The target was a putative regulator from Donghicola.

Target sequence: MARLLLCDDDPMYSLALSALLGDWGHSVKTTETAQEALDHLASHTVDLAILDVVMPGGGGVSLLHQIKDLYPNLPTIVCTGRDFLFETPLMEIGMEKADEKIKKTIDPADLLAVINRLLKQAKKVG

Starting binder sequence: DDEDIDELIFALFKALVDMEDDDTMSEEEKGRIRESFRADLRAFGISDPDLAELDRVRADLEAAGASDEERERAIREAIREIRRRARRR

Folding the sequences together gives this model.
């Protein structure tokens, strides 16, 4: 049971992912903008964050940087549906601080395994 | 760190340039990415006029036949100058 934050402006993806994570027993807060995600983090405990790279009004690149500056131990996954981004240095240089980088086409079972691994690793540190 | 932020800015700028050359992407999709990455750049202190300045540097060097390495070096230097000016404001 973990408290997850999802920052993604795609309502279909957010709904599907929240339902999947809820079936796994997690509590999911969804936000559509970087500012909403930061506001939530400032007033609530979050065990893991999932950030979309491309969002109107502010994407996952600056959000990841801010989250790691403010919450360096918060496990953070960045995701994108834009395959061309994986062919640019943005994913290696700009997103290097992310604990995991995934394509949105990832098999749901593999995503859940990544989440469980990161949550387990965070507990061993704490 | 300032050097890490400079490289983030460079990576965002290069992704925008590469995106504009991608013929497989719709203009609607390019518009979404453009809006998102411009917001990221603004968060790192690169205004829309600053971004236009970077693009002018890139275009001038391409017209002059500069190598990829020369263009990237010049763009990184322009990023550092832009950020230095912003701090003085």
């Amino acid at each position: 049971m973990a408290r997850l934050l999802l920052c993604d402006d795609d309502p279909m993806y957010s709904l599907a992912l929240s339902a999947l994570l809820g079936d796994w027993g997690h509590s999911v807060k969804t936000t559509e903008t970087a500012q909403e995600a930061l506001d939530h983090l400032a007033s609530h405990t979050v065990d893991l964050a999932i950030l979309d790279v491309v969002m109107p009004g502010g994407g996952g690149v600056s959000l990841l940087h801010q989250i790691k500056d403010l919450y360096p131990n918060l496990p953070t996954i960045v995701c994108t549906g834009r395959d061309f981004l994986f062919e640019t240095p943005l994913m290696e240089i700009g997103m290097e601080k992310a604990d995991e980088k995934i394509k949105k086409t990832i098999d749901p079972a593999d995503l859940l395994a990544v989440i469980n691994r990161l949550l387990k690793q965070a507990k061993k540190v704490g | 760190d300032d050097e890490d932020i400079d490289e983030l800015i460079f990576a965002l700028f290069k992704a925008l340039v590469d995106m504009e050359d991608d013929d497989t992407m719709s203009e609607e999709e390019k518009g979404r990415i453009r809006e998102s990455f411009r917001a990221d750049l603004r968060a790192f202190g690169i205004s829309d006029p600053d971004l236009a300045e970077l693009d002018r540097v890139r275009a001038d060097l391409e017209a002059a036949g500069a190598s990829d390495e020369e263009r990237e070096r010049a763009i990184r230097e322009a990023i550092r100058e832009i950020r230095r000016r912003a701090r003085r404001r």

All structures and outcomes below were computed predictions, and none was confirmed by experiment.

## Mutant 1: position 40

The first mutation, p.Asp40His, fell in the binder's second helix. Asp40 lay against target Gly59 and Ser62, hydrogen bonding to the backbone of both and to the Ser62 side chain.

The predicted affinity class for p.Asp40His was severely compromised. The binder could no longer be placed on the target with confidence. A compact carboxylate suits backbone NH groups, and the bulkier, mostly neutral imidazole probably could not reproduce that fit.

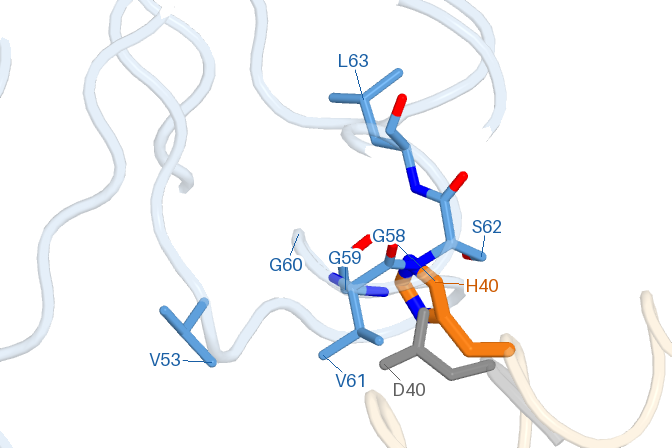
p.Asp40His laid onto the earlier pose near target Gly59, Val61 and Ser62, with the old side chain gray, the new one orange and target residues blue. The close-ups each come from a single predicted structure, whose polar contacts are dashed; the discussion ignores those that don't recur across predictions.

## Mutant 2: position 10

In helix 1, p.Phe10Ala removed an aromatic ring that had no stable contact with the target.

Applied to the best design so far, p.Phe10Ala was predicted to be binding-neutral. Ala10 made no stable contact either, which suggested that the position lay outside the interface.

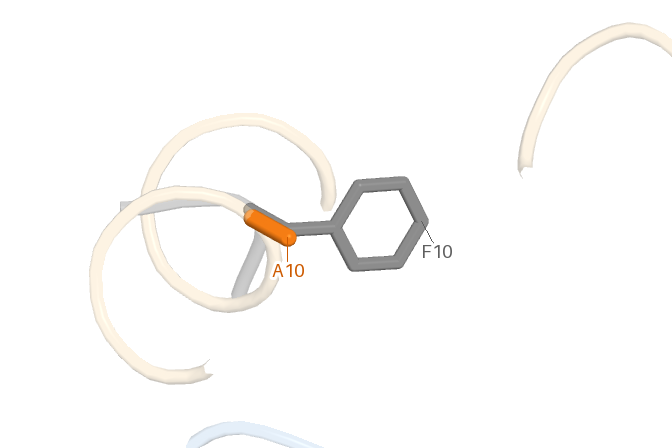
p.Phe10Ala, with no target residue near enough to be drawn.

## Mutant 3: position 40

The mutation p.Asp40Asn put an amide in place of the carboxylate that bonded to target Gly59 and Ser62.

For this mutant, the computed binding affinity declined sharply, and no reliable binding mode emerged. Asparagine is about the size of aspartate, so bulk alone was an unlikely explanation. The site appeared to need the negative charge, both acceptor oxygens, or the two together.

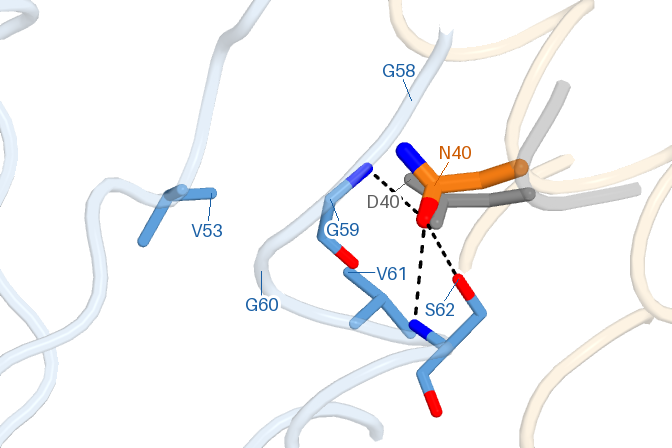
p.Asp40Asn with target Val53 and the stretch from Gly58 to Ser62.

## Mutant 4: positions 8, 15, 25 and 36

Next came p.Leu8Arg/p.Ala15Arg/p.Met25Gln/p.Ser36Ala. In helix 1, Leu8 touched target His65 and Gly94, and Ala15 touched target Leu90. The loop residue Met25 rested on target Phe84. Ser36, in helix 2, met target Val54 and Met55 and hydrogen bonded to the Met55 backbone.

Against the target, this mutant was predicted to perform far worse than the best design so far. Its placement was uncertain. Putting charges against a largely nonpolar surface and deleting a hydrogen bond could both have hurt, but no single mutation could be blamed.

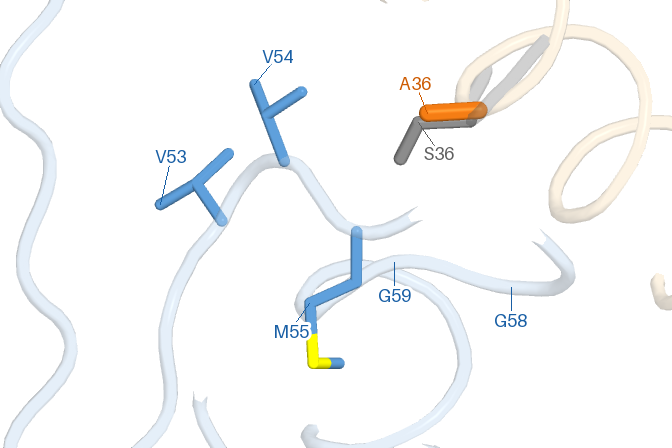
p.Ser36Ala laid onto the earlier pose, near target Val53, Val54 and Met55.

## Mutant 5: position 39

With p.Ala39Tyr, a large ring replaced the helix 2 methyl group that sat against target Gly57.

The predicted affinity class was essentially unaltered. Tyr39 lay on target Gly58, binder Arg32 gained contact with target Pro56, and binder Asp40 lost its hydrogen bond to the target Gly59 backbone. These changes may have offset one another.

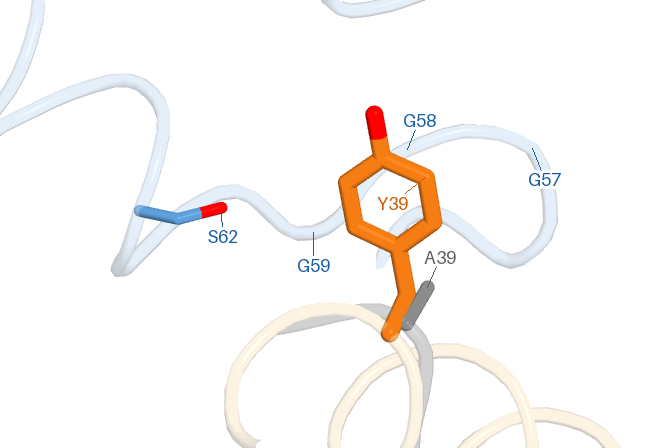
p.Ala39Tyr beside target Gly57, Gly58, Gly59 and Ser62.

## Mutant 6: position 39

The same alanine, next to target Gly57, became a ring without a hydroxyl in p.Ala39Phe.

In the best design so far, this mutation was neutral for modelled binding. Phe39 stayed on Gly57, and the same gain at binder Arg32 and loss at binder Asp40 recurred. The position seemed to have room for a ring without any net benefit from it.

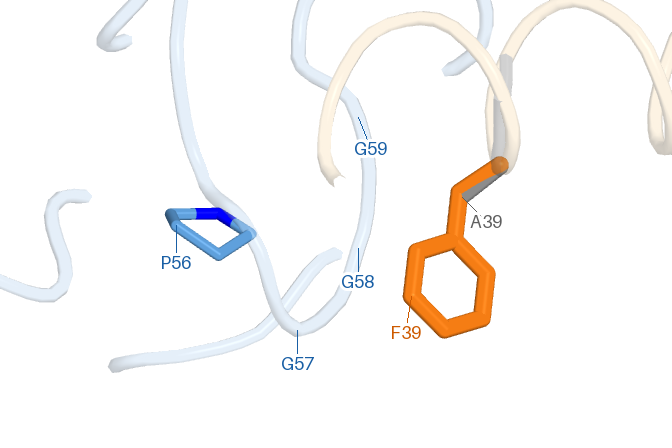
p.Ala39Phe along the target loop from Pro56 to Gly59.

## Mutant 7: position 37

The mutation p.Phe37Thr replaced a helix 2 ring that nestled among target Val53, Val54, Leu85 and Leu90.

For this mutant, the predicted affinity declined. Thr37 held no steady contact, and target Phe84 exchanged binder Ile33 for binder Asp18 as a partner. The short, polar threonine probably left the hydrophobic patch unfilled.

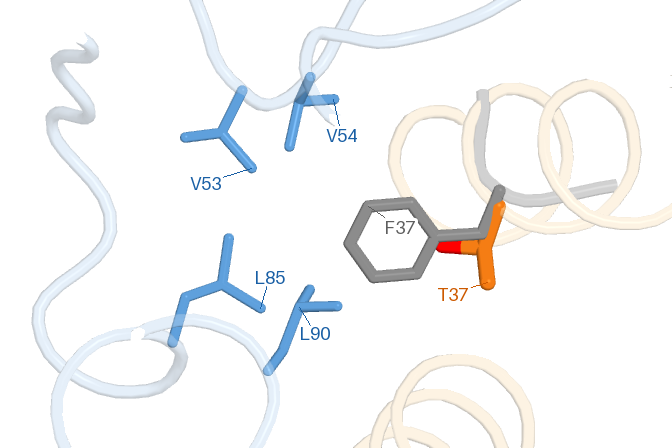
p.Phe37Thr among target Val53, Val54, Leu85 and Leu90.

## Mutant 8: position 32

In helix 2, p.Arg32Asp reversed a charge. Arg32 formed a salt bridge with target Asp9 and also sat near the positive target Arg82.

Against the target, the mutant was computed to perform better than the best design so far, which until then had been the starting sequence. Asp32 formed a salt bridge with Arg82, and target Phe84 again traded binder Ile33 for binder Asp18. Turning repulsion into attraction likely outweighed the loss of the Asp9 bridge. The mutation was carried forward.

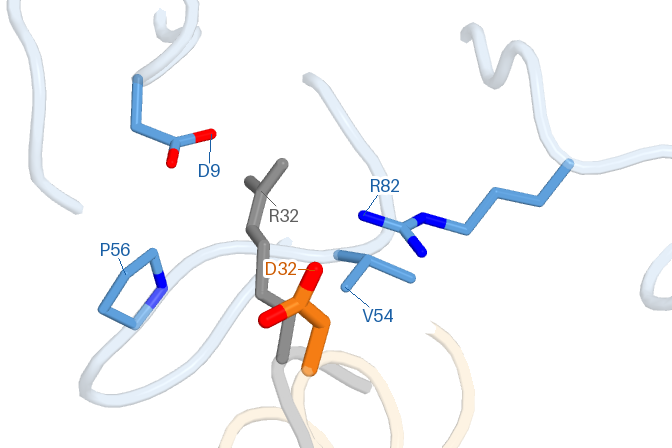
p.Arg32Asp with target Asp9, Val54, Pro56 and Arg82.

## Mutant 9: position 50

The mutation p.Asp50Gly removed a helix 3 side chain with no lasting target contact.

Its predicted affinity class was unaltered relative to the Asp32 design. Gly50 also stayed clear of the target. Glycine can destabilize a helix, but any such effect apparently did not reach the interface.

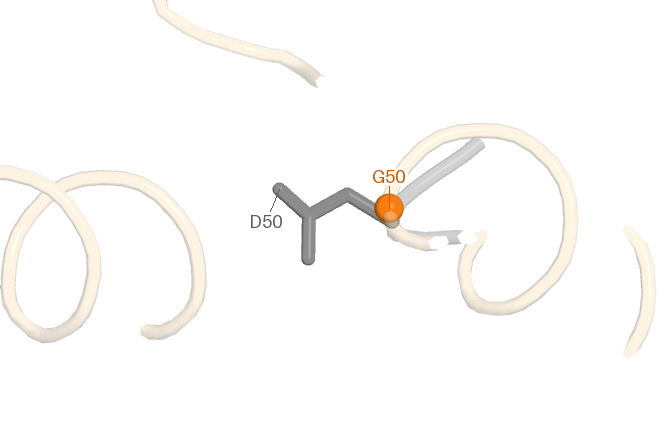
p.Asp50Gly, with no target residue within drawing range.

## Mutant 10: position 39

With p.Ala39Ser, the small side chain touching target Gly57 acquired a hydroxyl.

Applied to the best design so far, the mutation was computed to be binding-neutral. Ser39 kept no persistent contact with the target. Together with the two aromatic substitutions, this implied that the Gly57 contact contributed little.

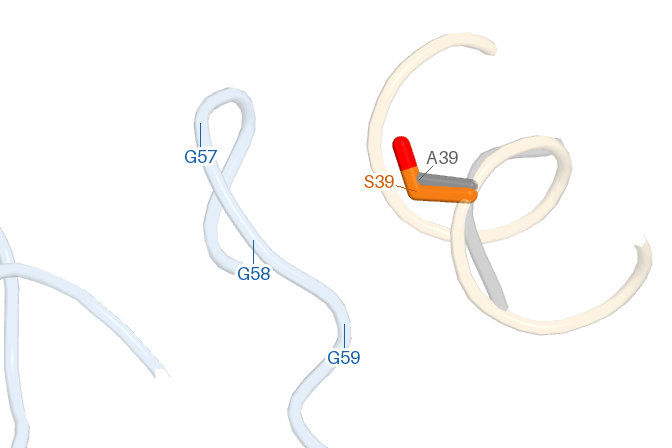
p.Ala39Ser near target Gly57, Gly58 and Gly59.

## Mutant 11: position 14

In helix 1, p.Lys14Leu replaced a lysine that leaned on target Pro89.

For this mutant, the expected affinity held steady. Leu14 only grazed Pro89, so neither the charge nor close packing seemed important here.

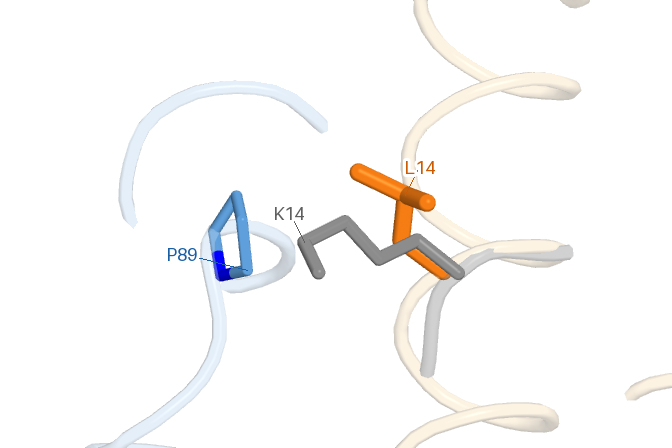
p.Lys14Leu next to target Pro89.

## Mutant 12: position 12

The mutation p.Leu12Trp enlarged a helix 1 side chain that fitted against target Val61 and Leu90.

This mutant was predicted to perform far worse against the target than the best design so far. Trp12 still touched both residues, but other contacts gave way: binder Ile5 left target His65, binder Phe37 left target Val54, and binder Asp40 lost its bond to the target Ser62 backbone. The indole was probably too large and wedged the surfaces apart.

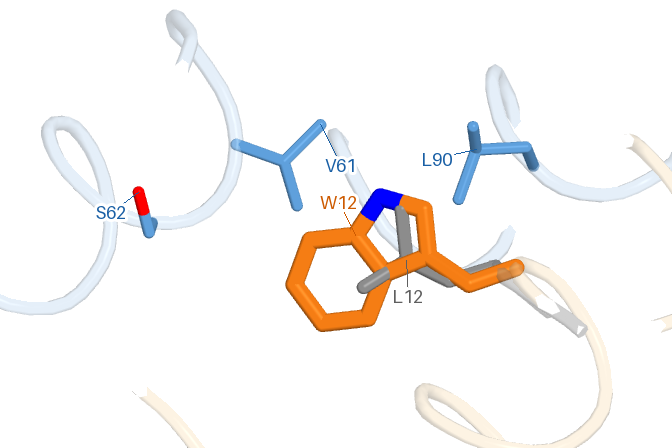
p.Leu12Trp with target Val61, Ser62 and Leu90.

## Mutant 13: position 4

Early in helix 1, p.Asp4Glu lengthened an acidic side chain that scarcely reached target Lys97.

The modelled affinity class for p.Asp4Glu was unaltered. Glu4 lay against Lys97 and formed a salt bridge with it, while binder Ala15 regained contact with target Leu90. An exposed salt bridge often barely repays the cost of shedding water and ordering side chains, which may have applied here.

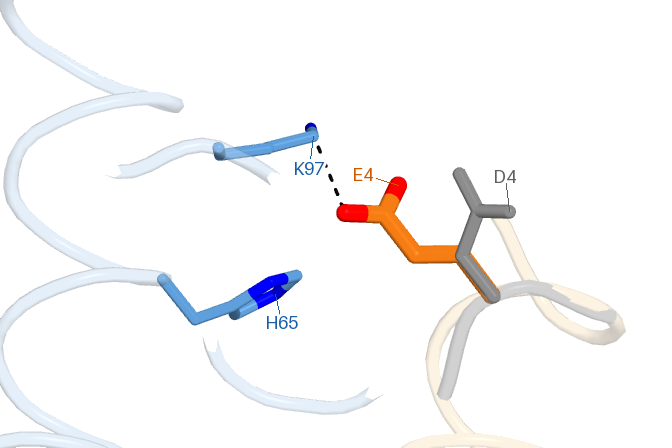
p.Asp4Glu near target His65 and Lys97.

## Mutant 14: position 29

In helix 2, p.Glu29Ser replaced a glutamate in marginal contact with target Arg82.

Added to the best design so far, the mutation left predicted binding about the same. Ser29 made both backbone and side-chain hydrogen bonds to Arg82. These may only have compensated for the loss of a negative charge near the arginine.

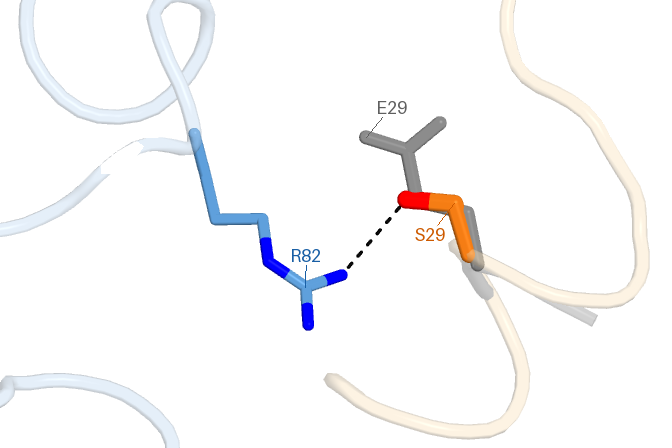
p.Glu29Ser beside target Arg82.

## Mutant 15: positions 4, 8, 29 and 43

The combination p.Asp4Arg/p.Leu8Val/p.Glu29Asp/p.Ala43Tyr spanned helices 1 and 2. Leu8 rested on target His65 and Gly94, whereas Asp4, Glu29 and Ala43 only brushed target Lys97, Arg82 and Ser62, respectively.

For this mutant, the predicted binding affinity improved, and all four mutations were carried forward. Arg4 formed a salt bridge with target Glu96, although it lay near the like-charged Lys97. Val8 kept only the Gly94 contact, Asp29 formed a salt bridge with Arg82, and Tyr43 lay across target Ser62 and Gln66. Binder Asp40 shifted its packing from target Gly58 to Gly59 and Val61. Added charge pairing and the wider aromatic contact were plausible causes, but no mutation was tested alone.

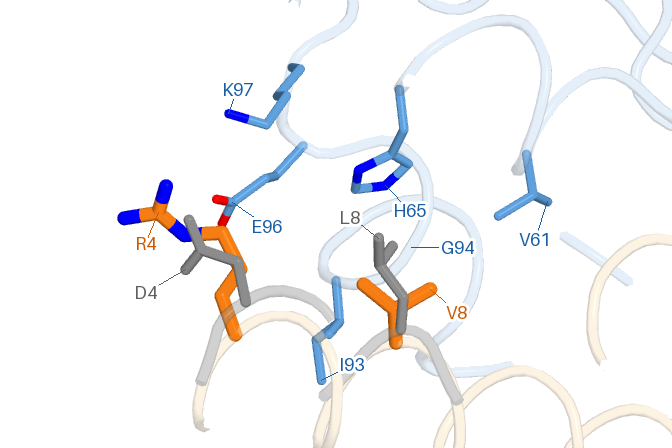
p.Leu8Val and p.Asp4Arg with target His65, Gly94, Glu96 and Lys97.

## Mutant 16: positions 8, 25, 33 and 40

The new best design received p.Val8Ser/p.Met25Ile/p.Ile33Tyr/p.Asp40Val. Val8 touched target Gly94, Met25 target Phe84, and Ile33 target Val54 and Arg82. Asp40 bonded to target Gly59 and Ser62 and lay against Val61.

Against the target, this mutant performed far worse in the prediction than the best design so far. The binder adopted a different pose, with Tyr33 on target Asp10, Met12 and Tyr13, Val40 on target Leu20, Ser8 skimming target Ala19, and Ile25 without a steady partner. Losing Asp40 was a likely contributor, given the earlier single mutants, though the other mutations could have shared the responsibility.

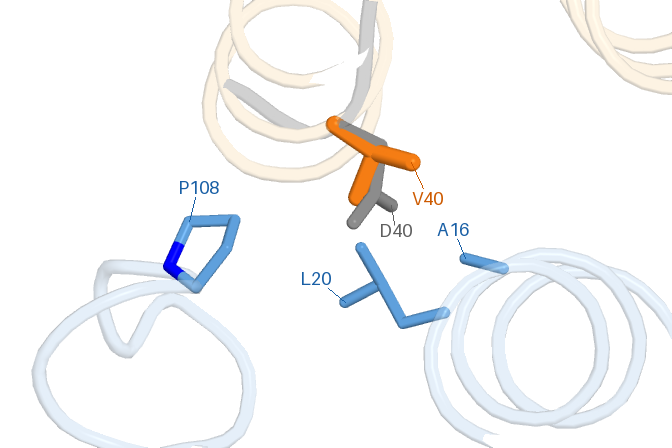
p.Asp40Val with the old binder laid onto the new pose, near target Ala16, Leu20 and Pro108.

## Mutant 17: positions 4, 14, 32 and 40

Four charged residues changed in p.Arg4Ile/p.Lys14Arg/p.Asp32Tyr/p.Asp40Ser. Arg4 paired with target Glu96 and Asp32 with target Arg82. Lys14 touched target Pro89, and Asp40 bonded to target Gly59 and Ser62.

The computed affinity class was heavily compromised. Ile4 hardly reached target His65 and Lys97, while Arg14 stayed on Pro89. Tyr32 hydrogen bonded to target Asp9 and lay against Val54, Pro56 and Arg82. Ser40 bonded to the Ser62 side chain but not to the backbone. The lost salt bridges and backbone bonds probably mattered, in proportions that could not be separated.

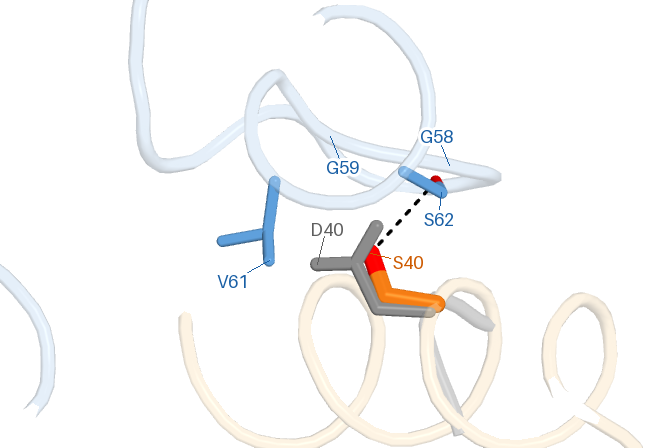
p.Asp40Ser with target Gly58, Gly59, Val61 and Ser62.

## Mutant 18: positions 7, 14, 36 and 39

This mutant carried p.Glu7Ala/p.Lys14Leu/p.Ser36Ile/p.Ala39Ser. Glu7 grazed target Ile93, Lys14 met target Pro89, and Ala39 met target Gly57. Ser36 sat against target Val54 and Met55, bonding to the Met55 backbone.

Applied to the best design so far, the set strongly disfavored predicted binding. Ala7 and Leu14 kept the same partners, and Ser39 only skimmed target Gly57 and Gly58. Ile36 touched target Val54, Met55 and Pro56 but lacked the hydrogen bond. Nearby, binder Asp32 lost its bridge to target Arg82, and binder Ile33 and Glu35 parted from target Val54 and Pro56, respectively. Since p.Lys14Leu and p.Ala39Ser had each been neutral in an earlier design, crowding by Ile36 was the likeliest cause, although it was never isolated.

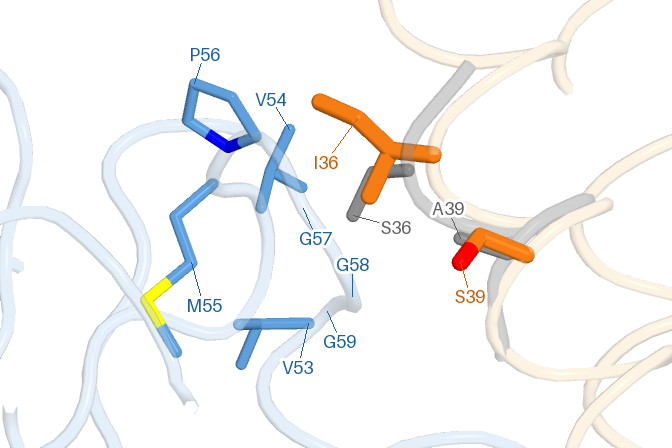
p.Ser36Ile and p.Ala39Ser along the target loop from Val53 to Gly59.

## The resulting design and the target's preferences

The best design overall was mutant 15, which differed from the start by p.Asp4Arg/p.Leu8Val/p.Glu29Asp/p.Arg32Asp/p.Ala43Tyr. It was predicted to bind far better than the starting design, with a confidently modelled interface.

Final binder sequence: DDERIDEVIFALFKALVDMEDDDTMSEEDKGDIRESFRADLRYFGISDPDLAELDRVRADLEAAGASDEERERAIREAIREIRRRARRR

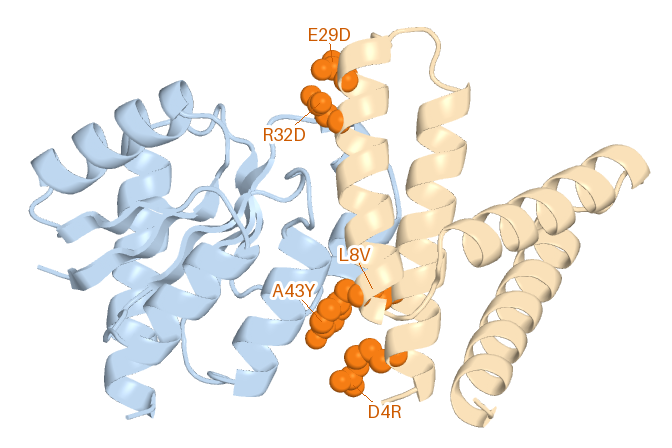
The whole final complex, with the target pale blue, the binder pale orange and side chains that differ from the start as orange spheres.

The predictions favored a binder with aspartate at position 40, hydrogen bonded to target Gly59 and Ser62, and every mutant that replaced it fared far worse. They also appeared to favor a small hydroxyl at position 36, bonded to the target Met55 backbone, although that evidence came only from combined mutations. The hydrophobic contacts depended on size, with a large ring at position 37 for target Val53, Val54, Leu85 and Leu90, and a medium aliphatic side chain at position 12 for target Val61 and Leu90.

Around this core, the predictions favored negative charge facing target Arg82, most directly at binder position 32. Binder Asp29, Arg4, Val8 and Tyr43 were supported only as a group. Binder positions 10, 14, 39 and 50 tolerated the single substitutions tried, and a new salt bridge or hydrogen bond did not always improve predicted binding. The changes to avoid in the binder were replacing Asp40, even with asparagine, shrinking Phe37, adding much bulk at position 12 or probably 36, and placing positive charge beside target Arg82.